Biochemist: The target is a nuclear transport factor 2 family protein from a Chloroflexota bacterium: MTATTALLEAADQFAQDLISNNIAGLMPVFTPVGIGQAMALQAQPDSAEGSESFEIEDQGDNLLHITFRGPESAGGDGTIFTQWVEVEGLWKVDAIGRVE

The starting binder is a nanobody, numbered sequentially along its chain: QVQLQESGGGLVQAGGSLRLSCAASGSTSNIYLTGWYRQAPGKQRELVAAINSGGLTLYANSVKGRFTISRDNAANTVYLQMNSLKPEDTAVYYCNVQVAVSDIPSPEYWGQGTQVTVSS

The two are predicted to dock like this:
Amino acid sequence: MTATTALLEAADQFAQDLISNNIAGLMPVFTPVGIGQAMALQAQPDSAEGSESFEIEDQGDNLLHITFRGPESAGGDGTIFTQWVEVEGLWKVDAIGRVE
Amino acid sequence: QVQLQESGGGLVQAGGSLRLSCAASGSTSNIYLTGWYRQAPGKQRELVAAINSGGLTLYANSVKGRFTISRDNAANTVYLQMNSLKPEDTAVYYCNVQVAVSDIPSPEYWGQGTQVTVSS
Repeated sequence: MTATTALLEAADQFAQDLISNNIAGLMPVFTPVGIGQAMALQAQPDSAEGSESFEIEDQGDNLLHITFRGPESAGGDGTIFTQWVEVEGLWKVDAIGRVE
Repeated sequence: QVQLQESGGGLVQAGGSLRLSCAASGSTSNIYLTGWYRQAPGKQRELVAAINSGGLTLYANSVKGRFTISRDNAANTVYLQMNSLKPEDTAVYYCNVQVAVSDIPSPEYWGQGTQVTVSS
């Protein structure tokens, strides 16, 4: 399944919030499972904060890869996966992790 | 429906400590995430600390090592221990919870806020 415009817009906002470190805006985007995975990742040194740009690649079935581009001081480039679900008209992140 | 009552705010000298409490009442059994947020005048509301149902915690970088979030499940209360307070910690502090209902996106609930003022 190809991602809808609404999903791509939600993922775009999610990536922008990661770059700007808007954690308050990120917290309600996760499902209970998703927030557990996100919080388990919090100690990793290669956060998206400080990145200059991002690209979203649709992997099908509402799985999106988000690649962040930035200076080495912000951890350099990196890719995460996000598995999305639509719940009562709202797109939520149900799984998140690093792509090797 | 969940109701939240914050308490423990006040005026404190720089370097001092405060402990905030967020007592939850109502339909509290499905709370899966509780967070403390703060907002200073003219600034965006920011996350300070969060704790999930599994006990994992998250802190803003500006408070790591100084603030500790904890939970007392028997009292349905989440605490924020704030040590080594600085004037830049001055803000209204809000408690927020997210509730899961049969895998439907959880409604979130906010408290009314409690003022913390740190004088130099």

Where do they meet?

Structural biologist: Mainly on a helical, hydrophobic target surface that includes Ile23, Met27, Pro32, Ile35 and Met39. The binder's CDR1, CDR2 and framework cover it, while CDR3 reaches a target loop at Glu88. All structures and binding outcomes here are computed, not measured. Each candidate is compared with the parent, the best design so far.

Biochemist: Is a candidate with Y32N, I104M and P105F likely to gain or lose affinity?

Structural biologist: Likely to lose it. In CDR1, Asn32 keeps the target's Pro32 but gives up Ile35, which tyrosine reaches. In CDR3, Met104 packs against the target's Val85 and Val87, and Phe105 stays on Glu88. The binder's Leu47 also leaves the target's Met27. Thinner hydrophobic coverage may explain the loss, though the substitutions cannot be separated.

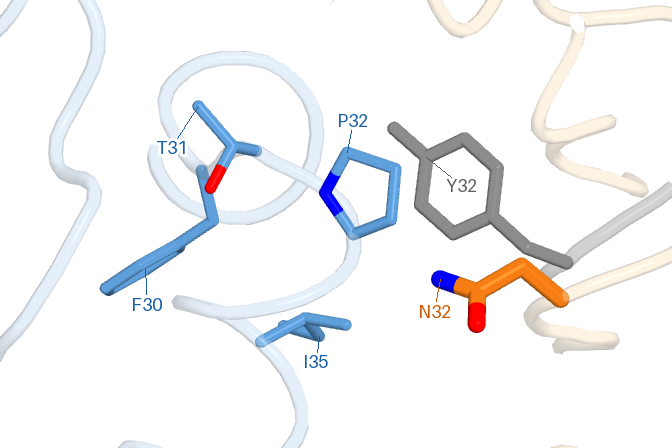
Y32N beside the target's Phe30, Thr31, Pro32 and Ile35, with the old side chain gray, the new one orange and target residues blue. The close-ups each come from a single predicted structure, whose polar contacts are dashed; the text goes by what most predictions agree on, which may be fewer bonds.

Biochemist: Does I104K improve, impair or maintain binding?

Structural biologist: It likely improves it. The binder's Ile104 only grazes the target's Val87 and Glu88, whereas lysine forms a salt bridge with Glu88. A charge pair plausibly makes better use of this position. This becomes the parent.

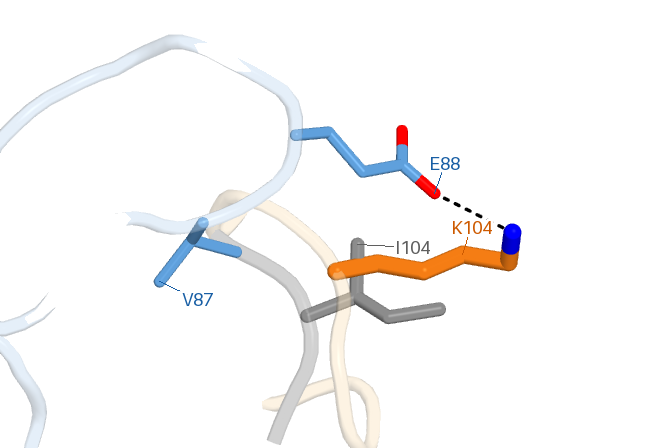
I104K with the target's Val87 and Glu88.

Biochemist: What happens if we go with L33Y, L56R and T57V?

Structural biologist: Predicted binding gets far weaker, and no reliable pose emerges. In the parent, Leu33 rests on the target's Met27 and Ile35, Leu56 rests on Met39 and Ala40, and Thr57 is peripheral. A bulky tyrosine or charged arginine may fit those nonpolar surfaces poorly.

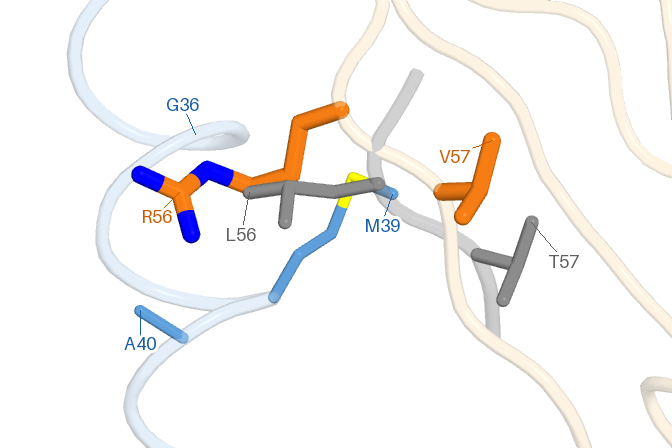
L56R and T57V with the target's Gly36, Met39 and Ala40.

Biochemist: True or false: L56I makes a weaker binder.

Structural biologist: True, as modelled. This CDR2 isoleucine keeps the target's Met39 but loses Ala40, and the salt bridge from the binder's Lys104 disappears. Branching nearer the backbone may alter how the loop sits in this parent.

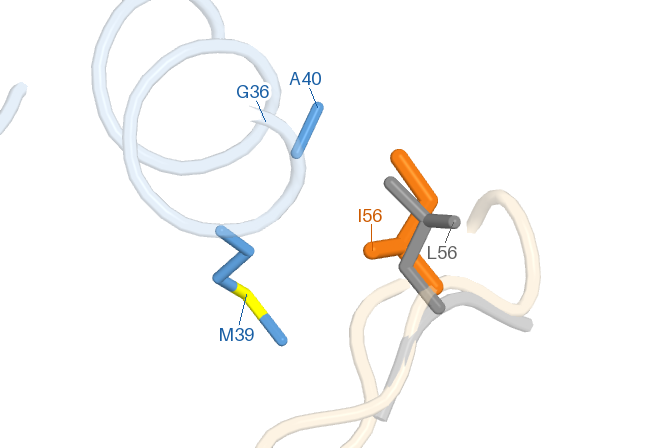
L56I with the target's Gly36, Met39 and Ala40.

Biochemist: Would L33M gain or lose affinity?

Structural biologist: It is expected to lose a great deal. Methionine keeps the target's Met27 and Ile35 and adds Met39, but the pose shifts. The binder's Leu58 comes off Met27, and Lys104 loses its salt bridge. The longer side chain seems to buy its extra contact by unseating the binder.

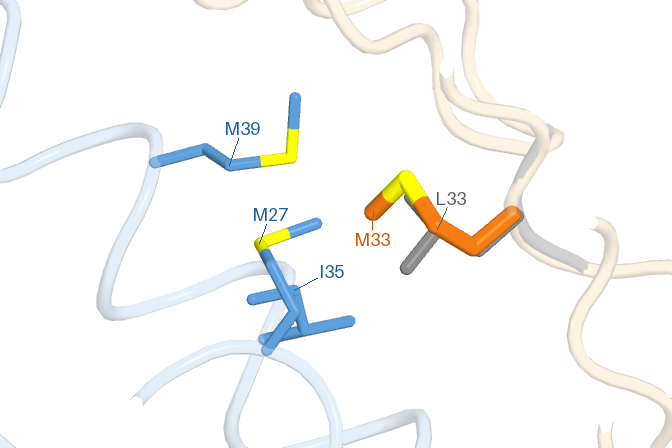
L33M with the target's Met27, Ile35 and Met39.

Biochemist: Estimate the effect of S106N.

Structural biologist: It likely impairs binding. Ser106, in CDR3, just brushes the target's Pro32. Asparagine lies against the target's Lys92 instead, and the binder's Lys104 parts from Glu88. The new contact apparently fails to repay the lost charge pair.

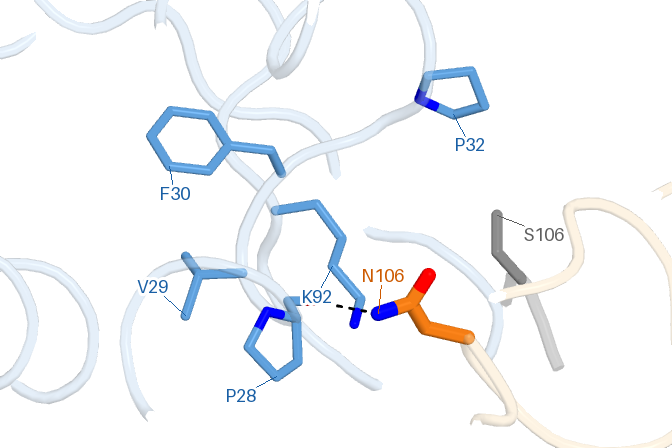
S106N with the target's Pro28, Val29, Phe30, Pro32 and Lys92.

Biochemist: What happens with D103L, K104R and P105G?

Structural biologist: Binding gets weaker in the prediction. None of these CDR3 positions holds a lasting contact, so the salt bridge goes, along with proline's packing on the target's Val87, Glu88 and Leu90. The binder's Tyr32 does gain a hydrogen bond to the backbone of the target's Phe30. Glycine may loosen the loop, but it is not tested alone.

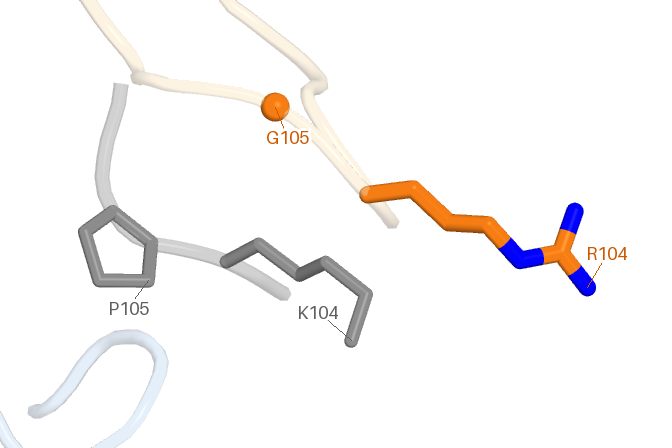
P105G and K104R, with the old binder laid onto the new pose and no target residue close enough to draw.

Biochemist: True or false: Y32H, A50S and L56N weaken binding.

Structural biologist: True, and by a large predicted margin. His32 loses the target's Ile35, Asn56 loses Ala40, and Ser50, like alanine, hardly meets Met27 and Met39. The binder's Gln98 also drops its hydrogen bond to the Met27 backbone, Lys104 loses its salt bridge, and Pro105 leaves the target's Leu90. Polar side chains probably suit this greasy face poorly.

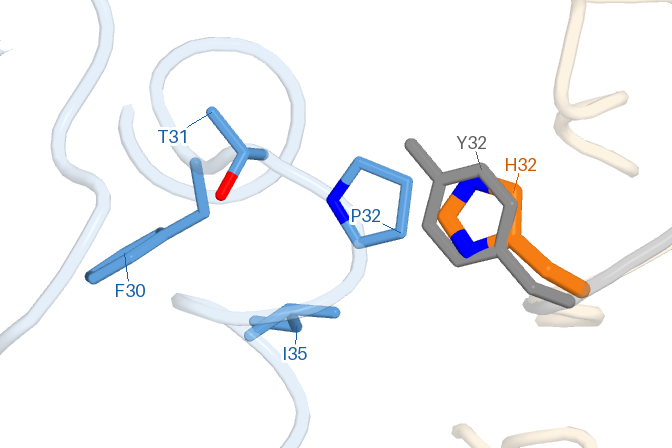
Y32H with the target's Phe30, Thr31, Pro32 and Ile35.

Biochemist: Assess Y32F, L58F and S106F together.

Structural biologist: They are likely to gain affinity. Phe32 keeps tyrosine's contacts, and Phe58 trades the target's Met27 for Ile23 while staying on Gln42. Phe106 spreads across the target's Thr31, Pro32, Val87 and Lys92, a patch serine scarcely reaches. That packing may outweigh the loss of the binder's Lys104 salt bridge, though no substitution is isolated here. This is the new parent.

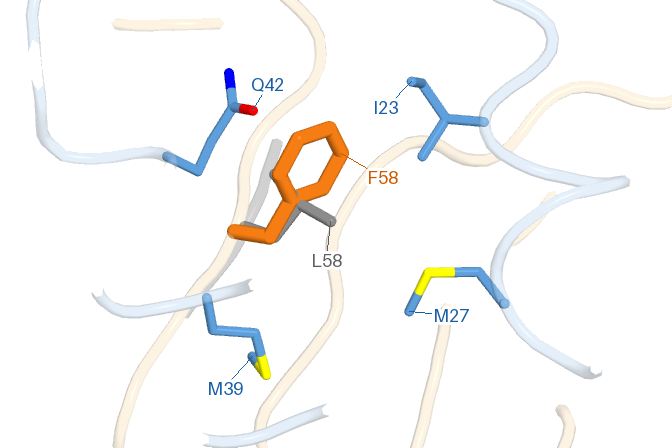
L58F with the target's Ile23, Met27, Met39 and Gln42.

Biochemist: Does F106P improve, impair or maintain binding?

Structural biologist: It likely impairs it severely, leaving no dependable pose. Proline removes the aromatic ring from that patch and constrains the backbone right after the binder's Pro105. Either effect could matter.

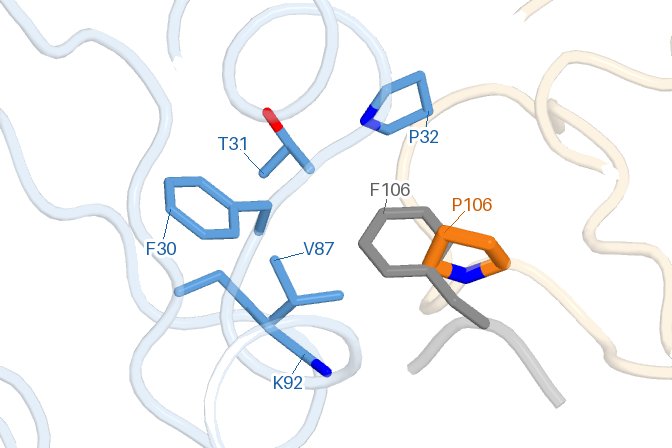
F106P with the target's Phe30, Thr31, Pro32, Val87 and Lys92.

Biochemist: And if we go with T57L?

Structural biologist: Predicted binding is roughly unchanged. Threonine skims the target's Met39, and leucine skims Met39 and Gln42. This CDR2 side chain seems too peripheral to matter much, and the parent stays.

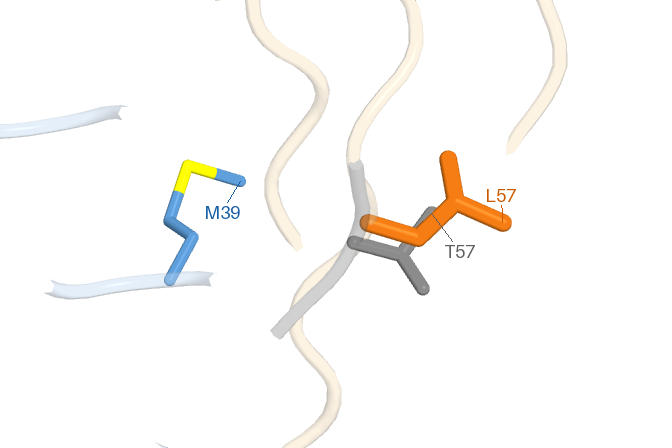
T57L with the target's Met39.

Biochemist: True or false: P105R makes a weaker binder.

Structural biologist: False; modelled binding barely shifts. Arginine forms a salt bridge with the target's Glu88 but gives up proline's packing on Val87 and Leu90. The gain and loss may cancel, and proline stays.

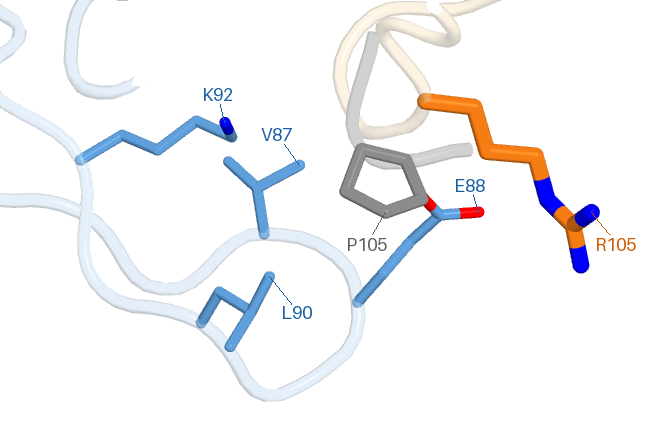
P105R with the target's Val87, Glu88, Leu90 and Lys92.

Biochemist: Are L56I, T57L and F58L together likely to gain or lose affinity?

Structural biologist: Likely to gain it. Restored Leu58 sits on the target's Met27 and Met39 instead of Ile23 and Gln42. Ile56 keeps Gly36 and Met39 but loses Ala40, Leu57 stays marginal, and the binder's Leu47 leaves the target's Ala24. Covering the methionines may help. Alone, L56I is unfavorable in an earlier parent and T57L is neutral, so the credit goes to the combination, which becomes the parent.

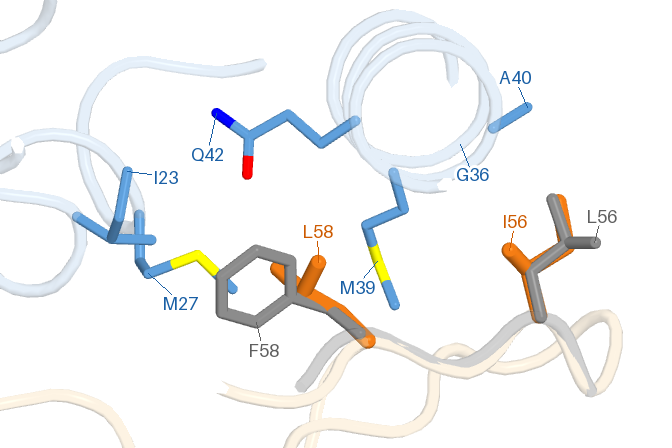
F58L and L56I with the target's Ile23, Met27, Gly36, Met39, Ala40 and Gln42.

Biochemist: Estimate the effect of F32H, D103N and P105Y.

Structural biologist: They likely impair binding greatly. Asn103 removes a negative charge near the target's Glu88 and hydrogen-bonds to its Thr31, Asp94 and Val33 backbone. However, His32 loses the target's Ile35, and Tyr105 only grazes Glu88. The binder's Ile56 also leaves Gly36, and Gln98 loses its backbone hydrogen bond. The new polar contacts apparently cannot make up for these losses.

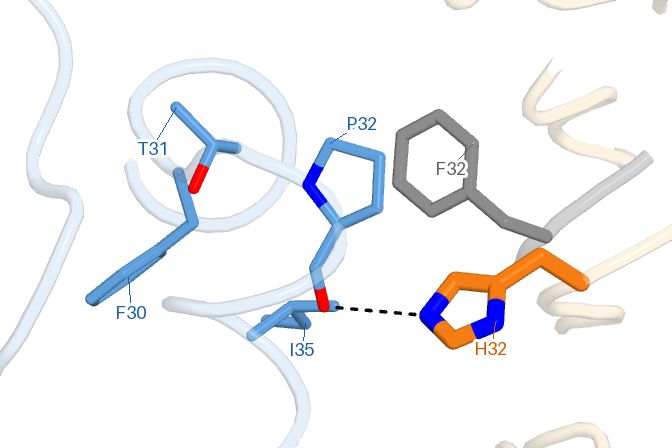
F32H with the target's Phe30, Thr31, Pro32 and Ile35.

Biochemist: What happens with L33I, I56L and F106L?

Structural biologist: Binding is predicted to get far weaker, with no trustworthy pose. The substitutions look mild, but Leu33 now nestles against the target's Met27, Ile35 and Met39, and Phe106 covers a broad patch. Leucine at 56 works in earlier parents, so altered branching at 33 or the missing ring at 106 is the likelier cause.

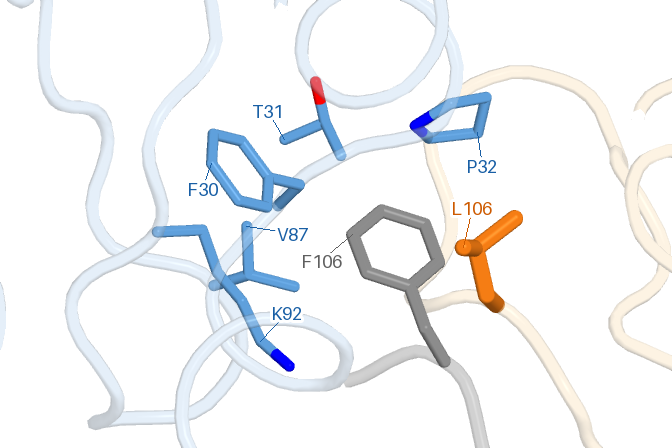
F106L with the target's Phe30, Thr31, Pro32, Val87 and Lys92.

Biochemist: True or false: L33W, A50W and L58Q weaken binding.

Structural biologist: True, drastically so in the prediction, which finds no convincing pose. All these binder positions face the target's Met27 and Met39. The tryptophans may overcrowd that space, while glutamine puts a polar group where leucine packs.

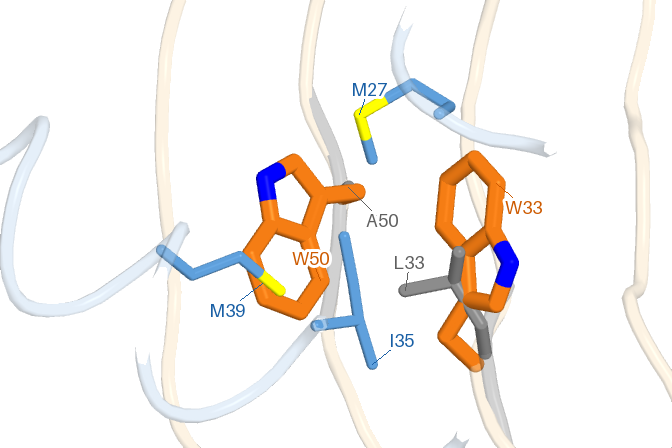
L33W and A50W with the target's Met27, Ile35 and Met39, the variant laid onto the earlier design's pose.

Biochemist: Which design is best overall?

Structural biologist: The one carrying Y32F, L56I, T57L, I104K and S106F, with leucine back at 58. Its predicted interface is confident and far better than the starting one: QVQLQESGGGLVQAGGSLRLSCAASGSTSNIFLTGWYRQAPGKQRELVAAINSGGILLYANSVKGRFTISRDNAANTVYLQMNSLKPEDTAVYYCNVQVAVSDKPFPEYWGQGTQVTVSS

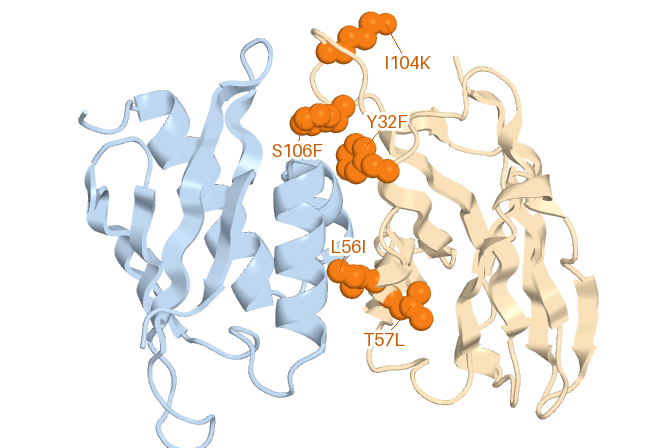
The whole final complex, with the target pale blue, the binder pale orange and side chains that differ from the start as orange spheres.

Biochemist: So what does this target want from a binder?

Structural biologist: The predictions favor closely fitted hydrophobic packing. On the target's Met27, Ile35 and Met39, that means binder Leu33, with Leu58 and, depending on context, leucine or isoleucine at 56 alongside. The binder's framework Tyr37 and Leu47 extend the contact, and Gln98 hydrogen-bonds to the target's Met27 backbone. Phenylalanine or tyrosine at binder position 32 spans the target's Pro32 and Ile35. In CDR3, Phe106 covers the patch from the target's Thr31 and Pro32 to Val87 and Lys92, while position 105 accepts proline or arginine. A salt bridge to the target's Glu88 helps early on, but the best design does without it.

The predictions argue against replacing the binder's Leu33 or Phe106. They also disfavor histidine or asparagine at 32, polar side chains at 56 or 58, and bulk at 50, though those warnings come only from combined substitutions.